# Mutating a nanobody against an ECF-type sigma factor

The target is an ECF-type sigma factor from Sphingomonadaceae.

Target sequence: MNDSHDPALLERLEDALLRLPRIQRDIFLAVRLDALSYGEIAERTGLTKRQVERLFAKALGNFSRNLRDPLRQRWRRWLR

Starting nanobody, numbered sequentially along its chain: QVQLQESGGGLVQAGGSLRLSCAASGSIFSIYAMGWYRQAPGKEREFVAAIYSDGSTLYRDSVKGRFTISRDNAKNTVYLQMNSLKPEDTAVYYCAATLENFFTGKYYWGQGTQVTVSS

All structures and outcomes here are computed predictions; nothing was measured experimentally.

## Round 1: Y59→S and F103→I

What happens when two aromatic residues, in CDR2 and CDR3, become smaller?

Prediction: The pair is expected to hurt, so the starting nanobody remains the working design. Binder F103 lies against target I23, D26, I27, I41, T45 and L55, while the backbone of binder Y59 hydrogen-bonds to target Q51. The variant cannot be placed reliably. Isoleucine may cover that largely hydrophobic patch less well, though either mutation could be responsible.

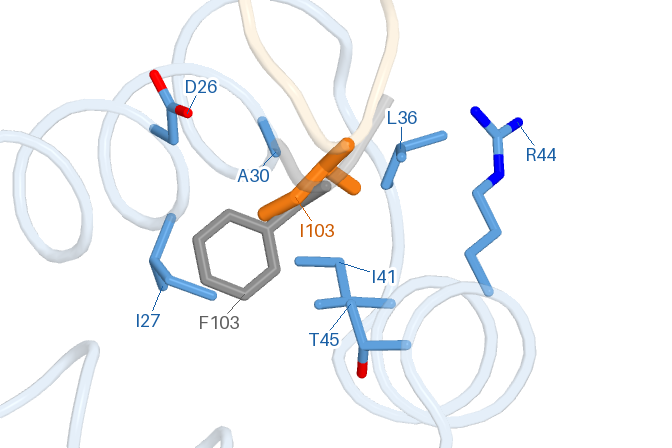
F103→I near target D26, I27, I41 and T45, with the old side chain gray, the new one orange and target residues blue. In every panel, a dashed line is a polar contact in that particular model; some don't hold up in repeat predictions, and the text doesn't count them.

## Round 2: L58→W and F103→Y

How do larger side chains fare in CDR2 and CDR3?

Prediction: Predicted affinity is much lower, and both mutations are dropped. Binder L58 rests on target I23 and L47. The variant's position is uncertain, but tryptophan might crowd that surface, or tyrosine's hydroxyl might suit its nonpolar surroundings poorly.

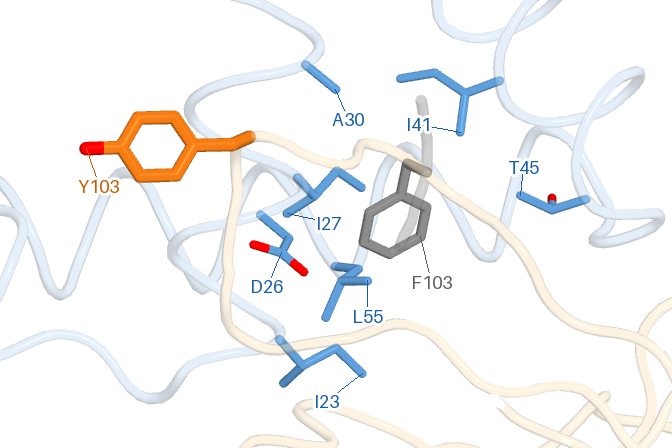
F103→Y, overlaid on the earlier pose, near target I23, I27, I41 and L55.

## Round 3: T57→L and N101→Q

What if CDR2 gains a leucine and a CDR3 amide lengthens by one carbon?

Prediction: This is expected to hurt greatly, and neither mutation is kept. Binder T57 only grazes target I23, whereas binder N101 sits against target D26 and hydrogen-bonds to its backbone. A longer amide could misalign that bond, though there is no dependable model of the variant to check.

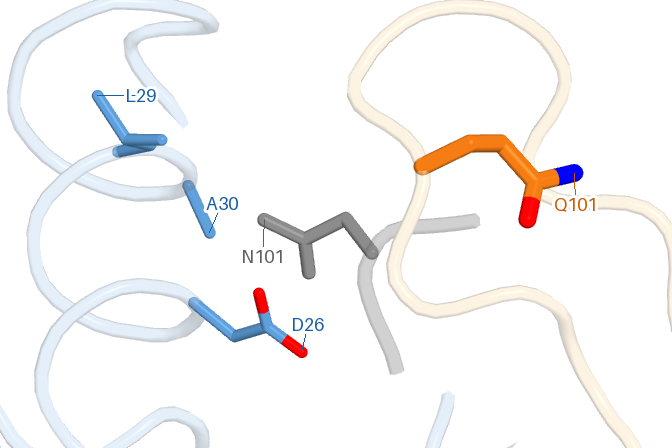
N101→Q, overlaid on the earlier pose, near target D26, L29 and A30.

## Round 4: Y52→L and T104→W

What follows from removing an aromatic in CDR2 and adding one in CDR3?

Prediction: The variant has far lower predicted affinity and is set aside. Binder Y52 contacts target R22 and I23, and binder T104 contacts target A30, D34 and L36. No clear binding arrangement emerges afterward. Lost ring packing and excess bulk are both plausible causes.

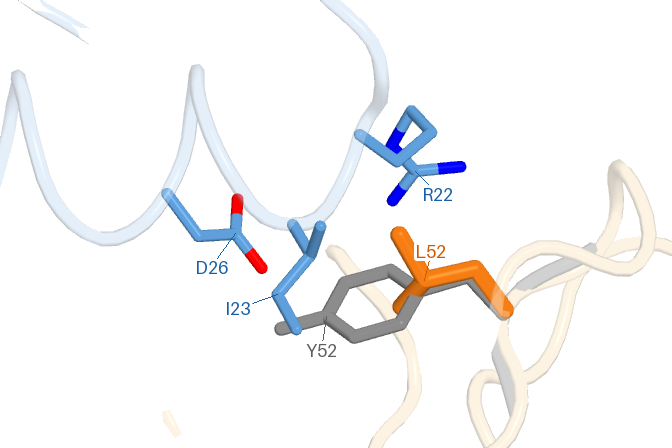
Y52→L, overlaid on the earlier pose, near target R22, I23 and D26.

## Round 5: L99→R

Does it matter if a CDR3 leucine becomes positively charged?

Prediction: The mutation is expected to help and joins the working design. Neither leucine nor arginine touches the target consistently here, but binder Y32 gains packing against target R22 and a hydrogen bond to target D26. The benefit may be indirect, through a shift in the loops.

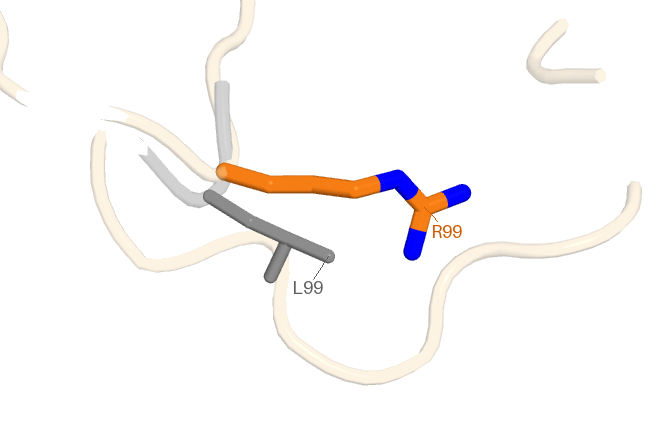
L99→R, with no target residue close enough to draw.

## Round 6: S53→D and T104→I

What do an acid in CDR2 and a more hydrophobic CDR3 residue do together?

Prediction: Predicted affinity is higher, and both carry forward. Binder S53 has no stable partner, but D53 forms a salt bridge with target R22, a plausible source of the gain that this pair cannot isolate. Binder position 104 moves its packing from target A30 to D34, while its backbone still bonds to target R44. Elsewhere, binder D54, S56 and F103 gain contacts, and framework R60 and D61 lose some.

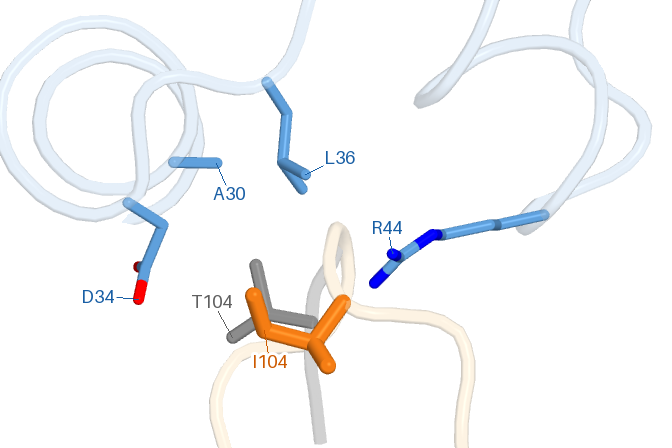
T104→I near target A30, D34, L36 and R44.

## Round 7: D53→L and G105→A

What if that acid becomes leucine and a CDR3 glycine gains a methyl group?

Prediction: Together they are expected to hurt badly, so the working design stands. The salt bridge to target R22 disappears, as does binder D54's packing there. Binder A105 also loses glycine's faint contact with target R44. The missing charge pair may explain the result, although alanine could also restrict the loop.

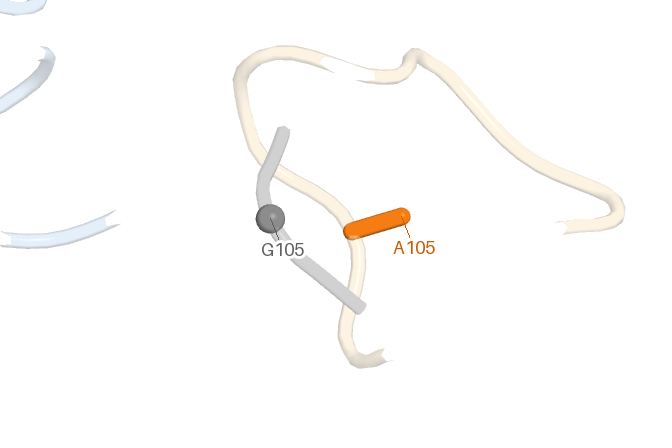
G105→A, with the old binder overlaid on the new pose and no target residue within drawing range.

## Round 8: Y52→N and F103→Q

How do polar amides compare with aromatic rings at these positions?

Prediction: Predicted affinity is far lower, and the rings stay. Binder Y52 now contacts target R22, I23 and D26, hydrogen-bonding to the last, while binder F103 covers the patch around target I27, I41 and L55. The variant has no trustworthy placement. Amides probably replace these broad packing surfaces poorly.

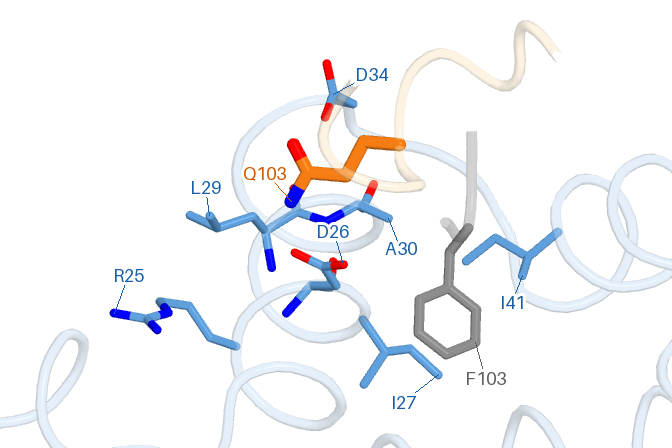
F103→Q, overlaid on the earlier pose, near target D26, I27, A30 and I41.

## Round 9: A33→V and I104→Q

What comes of a larger CDR1 side chain and an amide in CDR3?

Prediction: This pair is expected to help, and both enter the working design. Binder Q104 hydrogen-bonds to target D34, where isoleucine only packs, and its backbone keeps the bond to target R44. Binder V33 newly brushes target R22, which gains bonds from the backbones of binder I31 and R99. Other contacts vanish, including binder Y32's bond to target D26. Neither mutation can be credited alone.

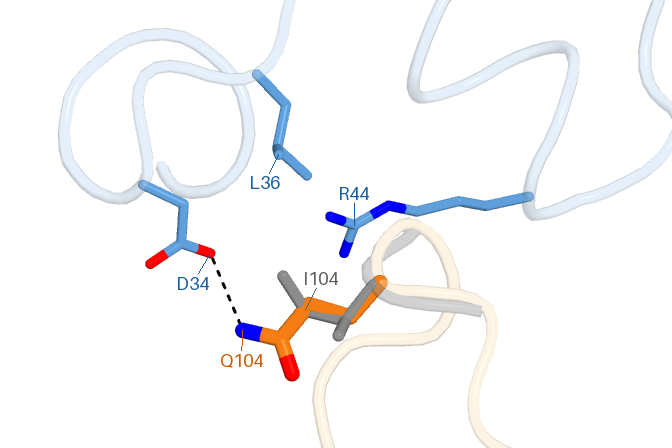
I104→Q near target D34, L36 and R44.

## Round 10: Q104→S

What does a shorter polar side chain do here?

Prediction: Serine gives lower predicted affinity, so glutamine stays. The hydrogen bonds to target D34 and R44 both survive and so do not explain the difference. Binder F102 loses its packing against target T45, which may contribute, although binder D61 gains contact with target Q51.

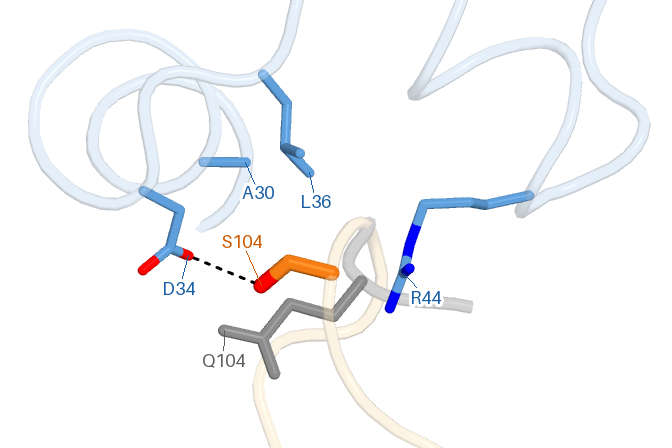
Q104→S near target A30, D34, L36 and R44.

## Round 11: S56→I and Q104→V

What if polar residues in CDR2 and CDR3 become branched and hydrophobic?

Prediction: Predicted affinity is about the same, and neither is adopted. Binder I56 settles against target I23, which serine only skims. Binder V104 loses the hydrogen bond to target D34 but keeps its backbone bond to target R44. These effects may cancel, or both may be small.

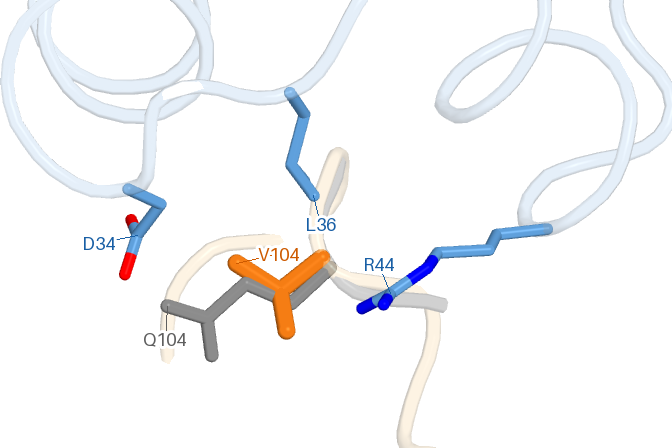
Q104→V near target D34, L36 and R44.

## Round 12: V33→T and Y52→F

What happens when CDR1 gains a hydroxyl and CDR2 loses one?

Prediction: Little change is expected, and the working design is retained. Binder F52 still contacts target R22 and I23 but loses tyrosine's hydrogen bond to target D26. Target R22 loses its light contact with binder position 33 and its bonds from the backbones of binder I31, R99 and E100. New contacts between binder D54 and that arginine may compensate.

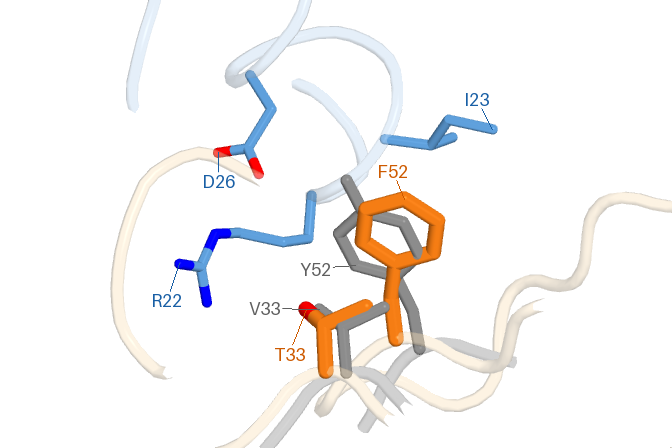
Y52→F and V33→T with target R22, I23 and D26.

## Round 13: D54→I and L58→V

How does CDR2 respond to losing an acid and shortening a leucine?

Prediction: The pair leaves predicted affinity roughly level and is not kept. Binder D54 only grazes target P21 and R22, and I54 has no lasting contact. Binder L58's packing against target I23 and L55 gives way to glancing contacts from V58, and some CDR3 backbone bonds disappear. The contacts do not explain why this costs so little.

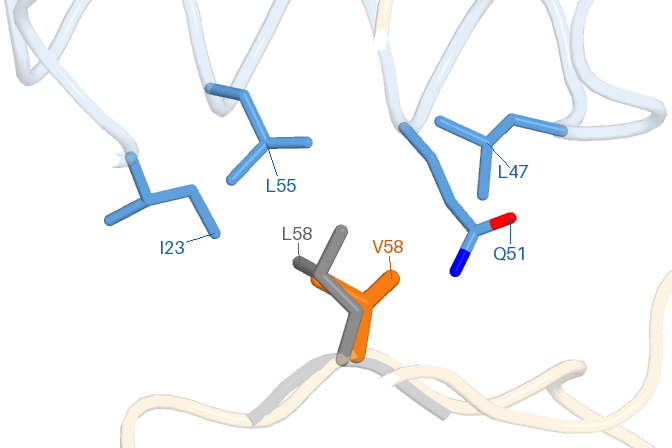
L58→V near target I23, L47, Q51 and L55.

## Round 14: N101→R and Y107→N

What if CDR3 gains a long, charged side chain and loses a ring?

Prediction: These mutations are expected to hurt severely and are discarded. Binder N101 bonds to the backbone of target D26, while binder Y107 just reaches target R44 and T45. The variant's binding geometry is unresolved. Taken with round 3, this suggests that position 101 prefers a short amide, though neither round changes it alone.

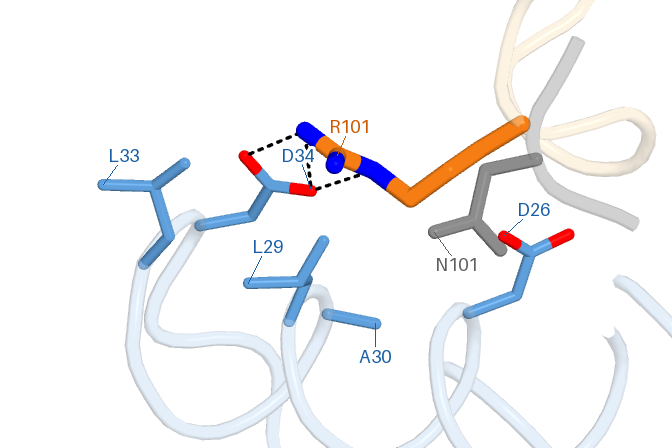
N101→R near target D26, L29, A30 and D34.

## Round 15: R99→N and Q104→T

How do shorter polar residues fare at two CDR3 positions?

Prediction: Predicted affinity is much lower, so neither carries forward. Binder R99's backbone bond to target R22 fades to a light touch. Binder T104 rests on target A30 without glutamine's bonds to target D34 and R44, and binder F102 loses contact with target T45. The loop may be sitting differently.

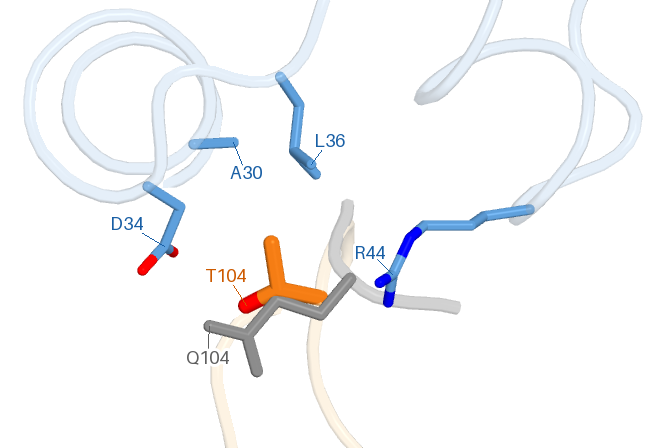
Q104→T near target A30, D34, L36 and R44.

## Round 16: Q104→K

What does a positive charge do at this position?

Prediction: Lysine is expected to make little difference, and glutamine remains. Binder K104 lies against target D34 without the hydrogen bond or a salt bridge, and its backbone still bonds to target R44. The side-chain hydrogen bond therefore appears dispensable.

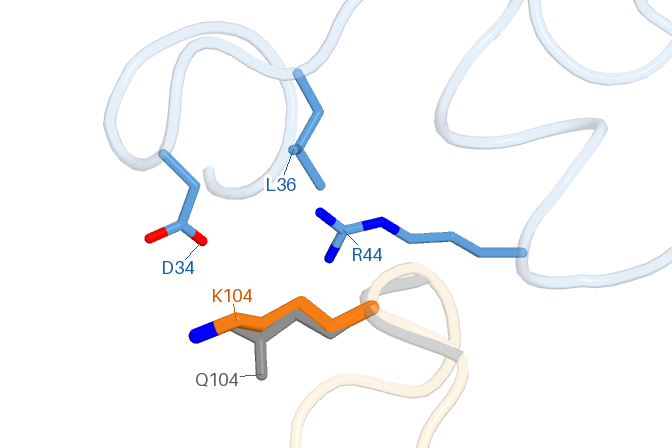
Q104→K near target D34, L36 and R44.

## The final design: A33→V, S53→D, L99→R and T104→Q

The working design from round 9 is the best overall. Its predicted affinity is far higher than the starting nanobody's, and its interface is modelled with confidence.

Final sequence: QVQLQESGGGLVQAGGSLRLSCAASGSIFSIYVMGWYRQAPGKEREFVAAIYDDGSTLYRDSVKGRFTISRDNAKNTVYLQMNSLKPEDTAVYYCAATRENFFQGKYYWGQGTQVTVSS

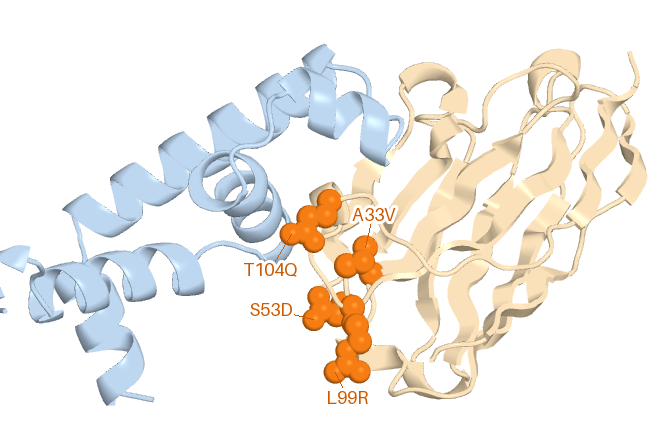
The final complex, with the target pale blue, the binder pale orange and side chains that differ from the start as orange spheres.

## What this target wants from a binder

The predictions favor phenylalanine at binder position 103, covering the hydrophobic patch of target I23, I27, I41, L47 and L55, and asparagine at binder 101, bonding to the backbone of target D26. Around target R22, they favor an aromatic ring at binder 52, aspartate at 53 and arginine at 99, the last apparently acting through loop shape. Among these positions, only 99 is tested alone.

At binder 104, glutamine and lysine fare similarly, as does valine alongside S56→I. All keep a backbone bond to target R44 and leave binder F102 against target T45. That F102 contact is missing when glutamine gives way to serine, or to threonine alongside R99→N, so it may matter more than a hydrogen bond to target D34. Binder positions 33, 54, 56 and 58 show some tolerance.

The predictions argue against replacing binder F103, lengthening N101, removing the ring at 52 or the acid at 53, and putting serine at 104. Tryptophan at 58 or 104 is also suspect, though it appears only in paired mutations.